Client: What surface of the target, a DUF4426 domain-containing protein from Pseudoalteromonas, does this nanobody cover?

Target sequence: MHKAGLLMCMLMMVSATTAAKELKPYRFDTMQMNLDSLLFDRPERIKPAKSDFKVTRSIAMSNDDGYRAVLLSIENLSSGRRILEPEQLMVIYADGAAQQVSALPHKVVLEGYEQRNFTLELGANDYPVIAVVSANSKGY

Starting nanobody: EVQLQASGGGLVQAGGSLRLSCAASRSISEFFLAGWYRQAPGKQRELVASILSNGYTYYPDSVKGRFAISRDNAENTVYLQMNSLKPEDTAVYYCNTRLNLSTQFWGQGTQVTVSS

The predicted pose of the binder on its target:
């Protein structure tokens, strides 16, 4: 009975090795930009792809290994169903560098006027995220 | 066109302090991001402090708690206060401002040397 319980614990411990690639926990970053405070007199040449999506909120997160993530709030501004594509989002980092999103975690489909929240993992970067924007973000 | 003039570098003993200044030729209230970078010989330029237009700041772990960035809009100047300096902080320091995502300006470097 103890040996069978110990074997089951050993199997559980072996199954715990499936978590060997576990990422460290994310924490919310303090450096975040209110999109209404982006003051540009000229649009940048790097732009997110045109879409009917608006980023209404982005809350940056980082872990101790320098992996970045964002809790993203998105609104479909159109009356029709839209599929979000990664190229429609642009990430801005603390050094001011901007990059298009390379991948979404899953297919994201919003019905007309729907709002949705999801977490977007961005991978490793030397600097935290300060904003995520779409073609419909203010001051972009 | 914006011109940035960085100054305040010099030689200091480890544990000492320096304050760098970056004077801009026009209003710094127009920039969404300002920052200080450093480059040691043979290394890539790295960000050591940045400040957003809303006042939030970023520091990498290597300088967090020792360096402080600030700005004075009336003087059109961005500052970097560097405390508890270490020999590893020896580098040429550059200030940078960003008007938007594609438009940025760099100051001339100012040498900081920290002796042990």
């Amino acid at each position: 009975m103890h040996k069978a319980g110990l074997l089951m614990c050993m199997l559980m411990m072996v199954s715990a090795t499936t978590a060997a690639k576990e990422l460290k926990p994310y924490r919310f970053d303090t450096m975040q930009m209110n999109l209404d405070s982006l003051l540009f007199d000229r649009p940048e040449r790097i732009k997110p792809a045109k879409s009917d999506f608006k980023v209404t909120r982005s809350i940056a997160m980082s872990n101790d290994d320098g992996y970045r993530a964002v809790l993203l709030s998105i609104e479909n501004l159109s009356s029709g169903r839209r599929i979000l594509e990664p190229e429609q989002l642009m990430v801005i980092y603390a050094d001011g560098a901007a990059q298009q999103v390379s991948a979404l975690p899953h297919k994201v489909v919003l019905e007309g006027y729907e709002q949705r929240n999801f977490t977007l993992e961005l991978g490793a970067n030397d600097y935290p995220v300060i904003a995520v924007v779409s073609a419909n973000s203010k001051g972009y | 066109e914006v011109q940035l003039q960085a100054s305040g570098g010099g030689l200091v003993q480890a544990g000492g302090s320096l304050r760098l200044s970056c004077a801009a030729s026009r209003s710094i209230s127009e920039f969404f991001l300002a920052g200080w970078y450093r480059q040691a010989p043979g290394k890539q330029r790295e960000l050591v402090a940045s400040i957003l237009s809303n006042g939030y700041t970023y520091y990498p772990d290597s300088v967090k708690g020792r360096f402080a960035i600030s700005r004075d809009n009336a003087e059109n100047t961005v500052y970097l206060q560097m405390n508890s300096l270490k020999p590893e902080d020896t580098a040429v320091y550059y200030c940078n401002t960003r008007l938007n995502l594609s438009t940025q300006f760099w100051g001339q470097g100012t040498q900081v040397t920290v002796s042990s």

Consultant: It covers mostly loops, including target Met31 to Met33, Leu38 to Arg42, Ala94, Asp95 and Tyr127, plus strand residues such as Ile92. All structures and effects on binding here are computed predictions, not measurements. Each candidate mutates the incumbent, the best nanobody so far.

Client: Binder Tyr58, in CDR2, rests against target Met31, Ala94, Tyr127 and Pro128. What does Tyr58 to Gly do?

Consultant: It is expected to hurt greatly, leaving no reliable binding pose. Glycine probably empties the space the ring fills between those residues.

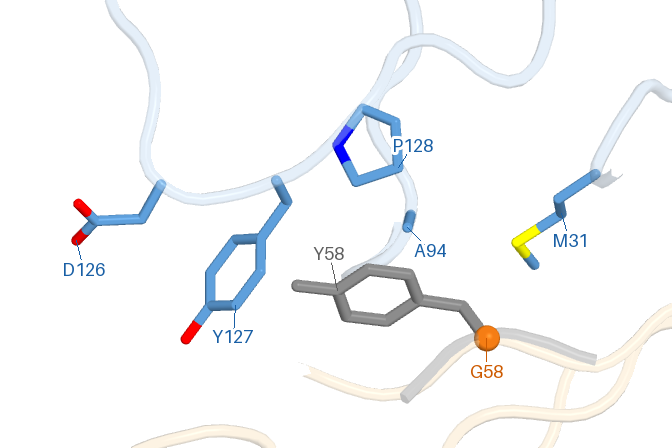
Tyr58 to Gly overlaid on the earlier pose, with the old side chain gray, the new residue orange, and target residues including Met31 and Tyr127 blue. These views use one predicted model apiece and draw its polar contacts as dashes; some don't hold up in repeat predictions, and the text doesn't count them.

Client: What about Leu33 to Asp in CDR1 with Leu99 to Asp in CDR3? Leu33 touches target Asp95, while Leu99 grazes Leu39 and Asp41.

Consultant: The pair is expected to hurt badly, and the pose becomes uncertain. Both new carboxylates may be repelled by target aspartates, though neither can be singled out.

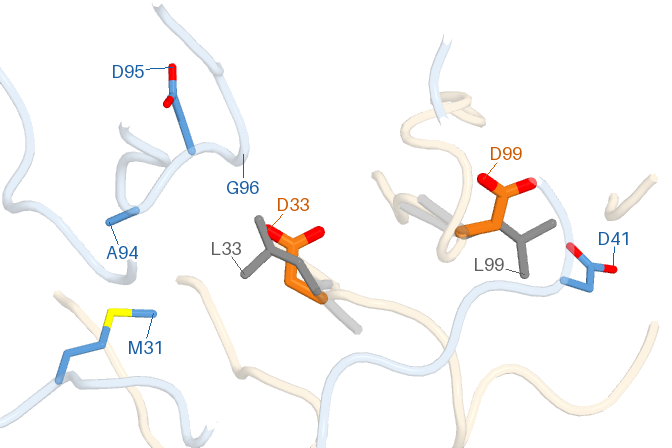
Leu33 to Asp and Leu99 to Asp, overlaid near target Asp95 and Asp41.

Client: Binder Arg98, in CDR3, hydrogen-bonds to the target's Asp95 backbone and touches Gly96. How does Arg98 to Gly fare with Tyr58 to Ala?

Consultant: They are expected to hurt severely. No dependable complex emerges, plausibly because two large contacting side chains vanish together.

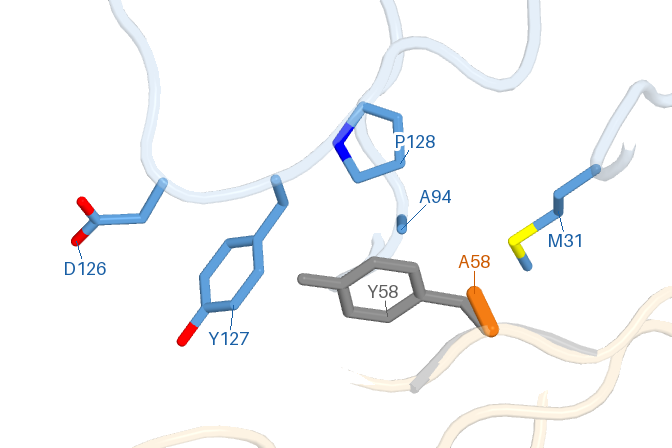
Tyr58 to Ala, overlaid near target Met31, Ala94 and Tyr127.

Client: And Glu30 to Val with Asn100 to Val? Glu30, in CDR1, has no consistent partner; Asn100, in CDR3, touches target Phe40 and bonds to the Arg42 backbone.

Consultant: This candidate is expected to hurt greatly, with no trustworthy pose. Valine's side chain cannot hydrogen-bond, which may matter at position 100, but the effects are inseparable.

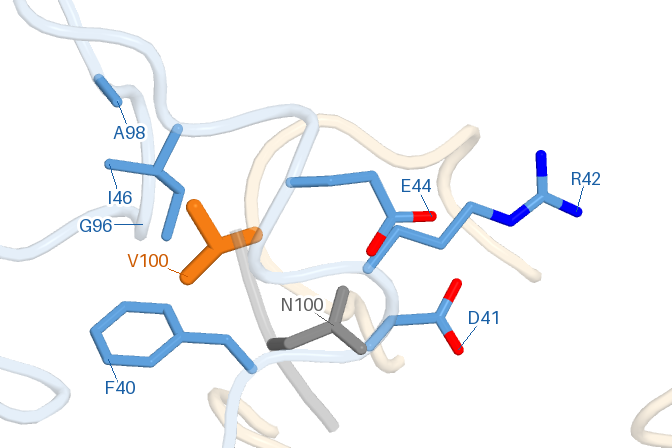
Asn100 to Val, with target Phe40, Asp41 and Arg42.

Client: Binder Leu101, in CDR3, sits against target Phe40, Glu44 and Ile92. What of Leu101 to Met with Arg98 to Asn?

Consultant: Together they are expected to hurt a great deal, and placement is unreliable. Asparagine may fall short of target Asp95, and flexible methionine may fit less snugly.

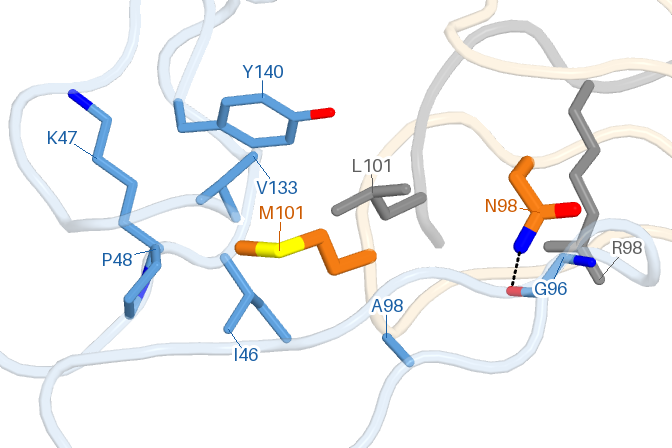
Leu101 to Met and Arg98 to Asn, with target Ile46, Gly96 and Ala98.

Client: How does Tyr58 to Lys do, between target Met31 and Tyr127?

Consultant: Lysine is expected to hurt badly, giving no settled pose. It likely puts a charge where a broad, mostly nonpolar ring fits.

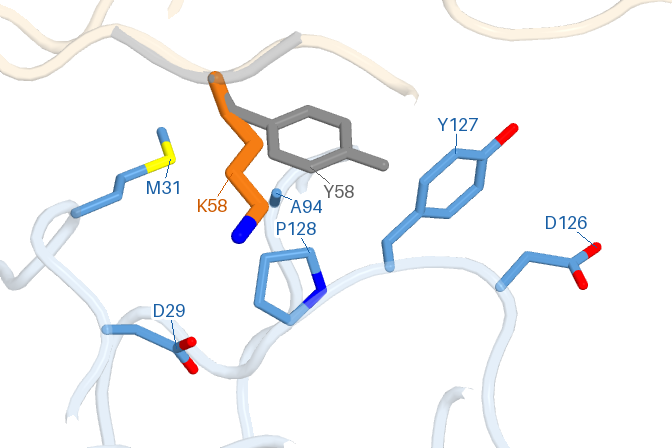
Tyr58 to Lys, overlaid near target Met31, Tyr127 and Pro128.

Client: What about Tyr58 to Thr at that same patch, with Arg98 to Phe beside target Asp95?

Consultant: That is expected to hurt severely, with no clear pose. Threonine is small and phenylalanine cannot supply arginine's hydrogen bond; either could be responsible.

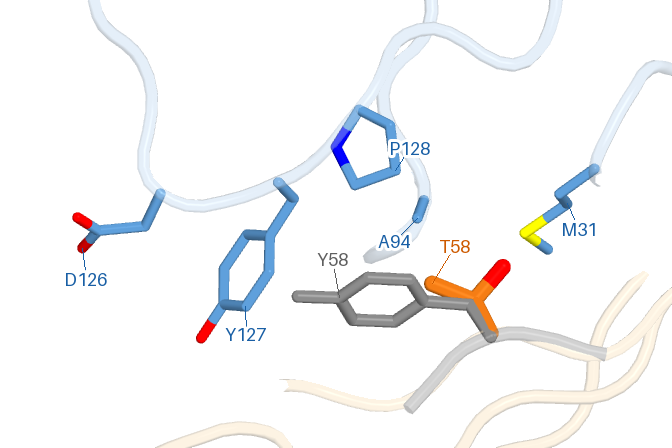
Tyr58 to Thr, overlaid near target Met31, Ala94 and Tyr127.

Client: Binder Phe32, in CDR1, lies against target Met33, Leu38 and Phe40. What follows from Phe32 to Glu?

Consultant: It is expected to hurt greatly. The complex becomes uncertain, probably because these greasy neighbours cannot compensate a carboxylate for losing water.

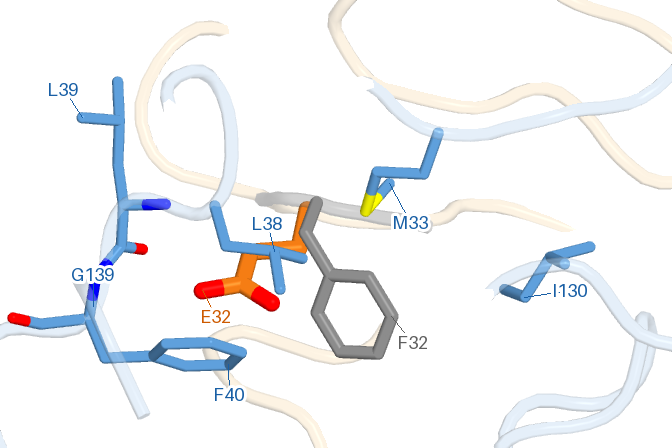
Phe32 to Glu, overlaid near target Met33, Leu38 and Phe40.

Client: And Leu101 to Ile with Thr103 to Arg, both in CDR3? Leu101 touches target Phe40, Glu44 and Ile92; Thr103 has no regular partner.

Consultant: These are expected to help, and both enter the incumbent. Ile101 makes a backbone-to-backbone hydrogen bond with target Leu39 and nestles against Leu39, Phe40, Ile92 and Ala98, while Arg103 only brushes Asp41. The loop may seat better, though neither mutation earns the credit alone.

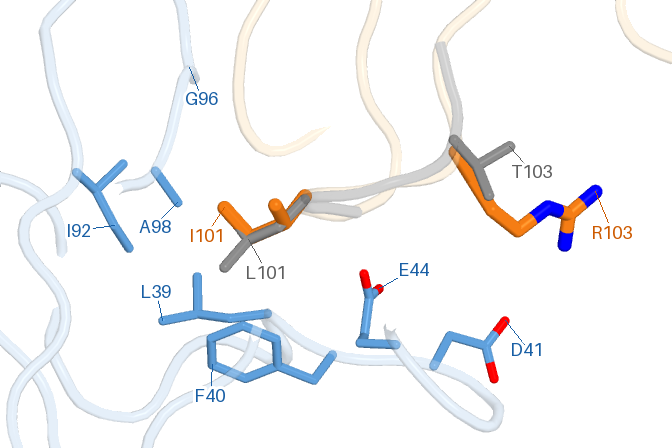
Leu101 to Ile and Thr103 to Arg, with target Leu39, Phe40, Asp41 and Ile92.

Client: Binder Tyr56, in CDR2, now covers target Thr30 and Met31. What does Tyr56 to Asn do?

Consultant: It is expected to hurt. Asparagine bonds to the target's Gln32 backbone; elsewhere, binder Asn100 gains target Asp41 and binder Ile101 loses Ala98. The new bond seemingly cannot replace the ring's packing.

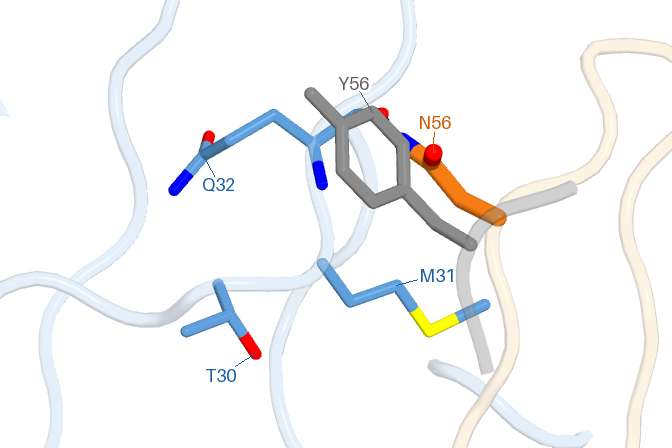
Tyr56 to Asn, with target Thr30, Met31 and Gln32.

Client: How about Thr57 to Ser with Tyr58 to Ile? Thr57 skims target Met31, beside Tyr58's patch.

Consultant: The combination is expected to hurt badly, with no reliable pose. Hydrophobicity alone may not suffice at position 58, although the serine could contribute.

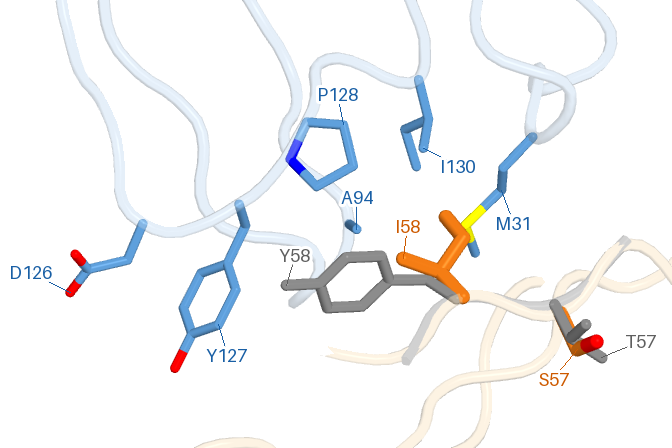
Tyr58 to Ile and Thr57 to Ser, overlaid near target Met31 and Tyr127.

Client: Binder Leu52, in CDR2, touches target Met31 and Met33. What about Leu52 to Phe?

Consultant: Little change is expected, so leucine stays. The ring reaches target Met33, Leu38, Ala94, Gly96 and Ile130, and binder Ser53 and Asn54 gain contacts, but framework Tyr37 loses its bond to target Asp95. Gains and losses may cancel.

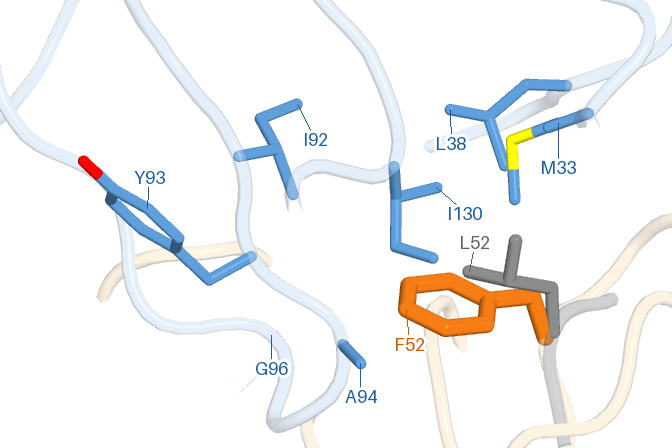
Leu52 to Phe, with the old binder overlaid on the new pose near target Met33, Leu38 and Ile130.

Client: Binder Asn54, in CDR2, bonds to the target's Gln32 backbone. And Asn54 to Asp?

Consultant: Aspartate is expected to hurt. It touches and bonds to target Ser37 instead, while binder Tyr56 picks up Met33. Losing the amide's hydrogen-bond donor probably costs the Gln32 link.

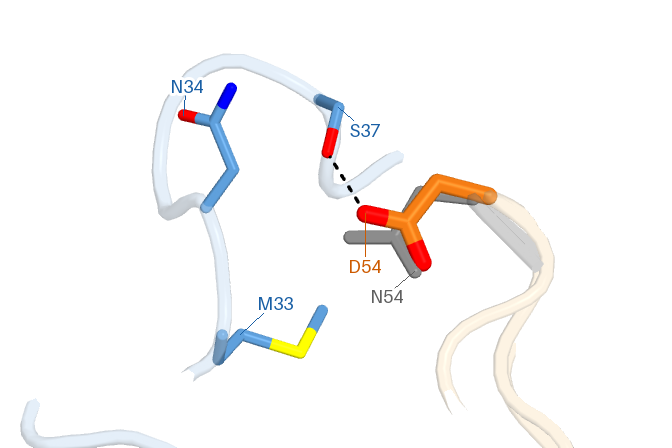
Asn54 to Asp, with the old binder overlaid on the new pose near target Met33, Asn34 and Ser37.

Client: Binder Asn100 now rests on target Leu39. What does Asn100 to Thr do?

Consultant: It is expected to help greatly, and joins the incumbent. Threonine keeps Leu39 and both touches and hydrogen-bonds to target Asp41; binder Phe32 also gains Leu39. A methyl and a hydroxyl likely suit this half-greasy, half-acidic spot.

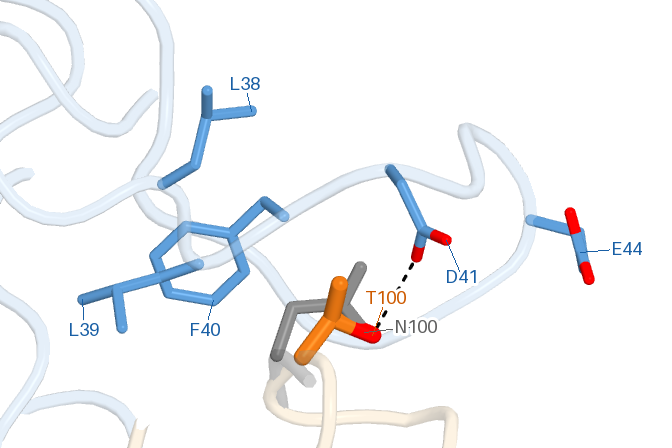
Asn100 to Thr, with target Leu39, Phe40 and Asp41.

Client: With binder Phe32 against target Met33 and Leu39, how does Phe32 to His fare?

Consultant: Histidine is expected to hurt severely, leaving the pose in doubt. As with glutamate, polarity appears unwelcome here, even in a ring.

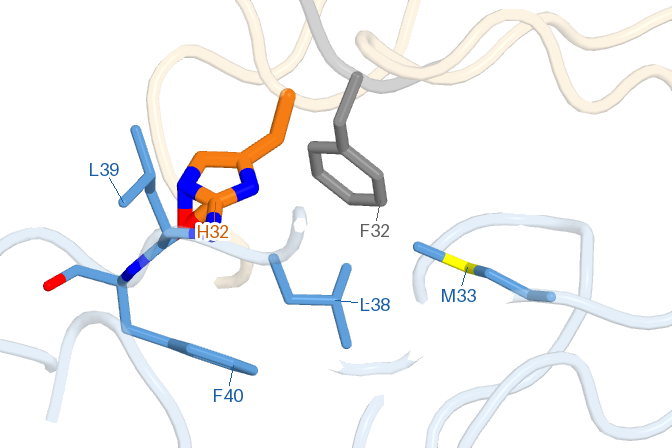
Phe32 to His, with target Met33, Leu38, Leu39 and Phe40.

Client: What about Tyr58 to Ala with Arg103 to Thr? Binder Arg103 now forms a salt bridge with target Asp41, though near the like-charged Arg42.

Consultant: They are expected to hurt greatly, with no dependable pose. Losing the ring, the salt bridge or both could explain it.

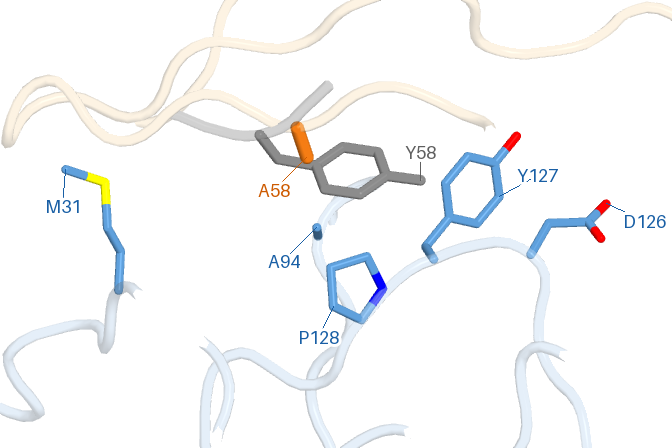
Tyr58 to Ala, with target Met31, Tyr127 and Pro128.

Client: Binder Leu99 only grazes target Leu38. What of Leu99 to Phe?

Consultant: Predicted binding is about the same, and the incumbent stands. Phenylalanine also just skims Leu38, so its extra bulk probably goes unused.

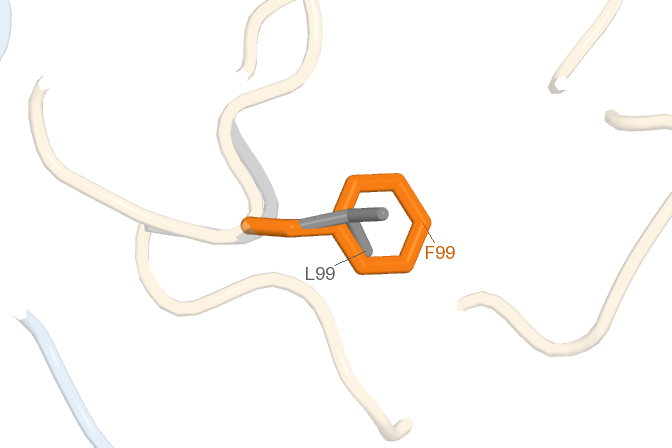
Leu99 to Phe, with no target residue close enough to draw.

Client: And Asn54 to Asp with Arg98 to His? The old residues bond to the backbones of target Gln32 and Asp95, respectively.

Consultant: This pair is expected to hurt badly, and placement is uncertain. Asp54 alone does less predicted harm on an earlier incumbent, suggesting that the shorter histidine adds to the damage.

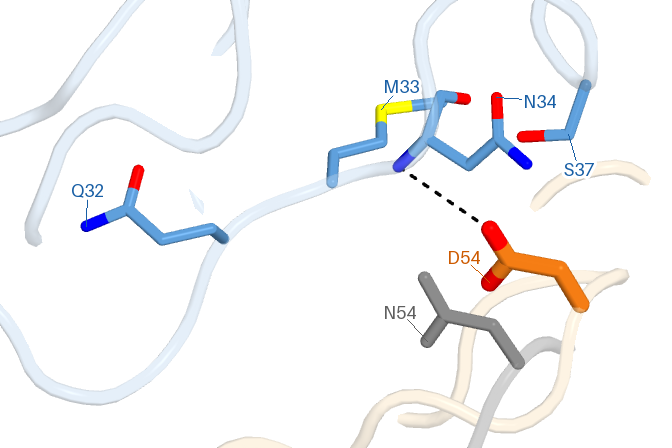
Asn54 to Asp, with target Gln32, Met33 and Ser37.

Client: Which design comes out best overall?

Consultant: The one carrying Asn100 to Thr, Leu101 to Ile and Thr103 to Arg. It is predicted to bind far better than the start, with a confidently modelled interface.

Final nanobody: EVQLQASGGGLVQAGGSLRLSCAASRSISEFFLAGWYRQAPGKQRELVASILSNGYTYYPDSVKGRFAISRDNAENTVYLQMNSLKPEDTAVYYCNTRLTISRQFWGQGTQVTVSS

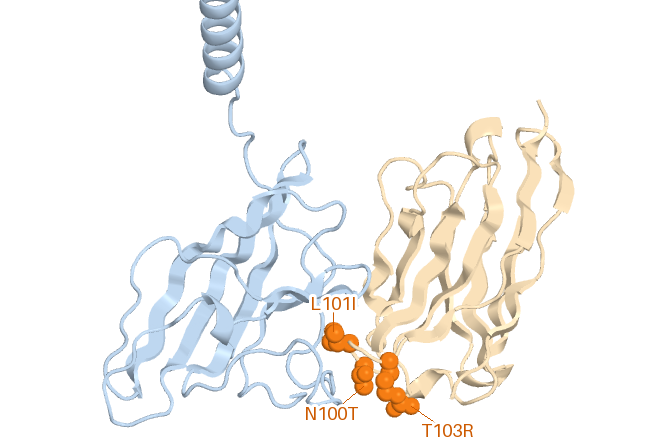
The whole final complex, with the target pale blue, the binder pale orange and the mutated side chains as orange spheres.

Client: So what does this target want from a binder?

Consultant: The predictions favor aromatic packing: binder Tyr58 between target Met31 and Tyr127, binder Phe32 on Met33 and Leu39, and binder Tyr56 over Thr30 and Met31. They also favor side chains that bond to target backbone: Asn54 to Gln32 and probably Arg98 to Asp95, though Arg98 is never mutated alone.

In CDR3, they favor a small hydroxyl-bearing Thr100 beside target Leu39 and Asp41, plus branched, nonpolar Ile101 and positive Arg103 as a pair. Binder positions 52 and 99 tolerate phenylalanine without gain. The predictions argue against removing the rings at 56 and 58, making 32 polar, or placing aspartate at 54 or at 33 and 99 together.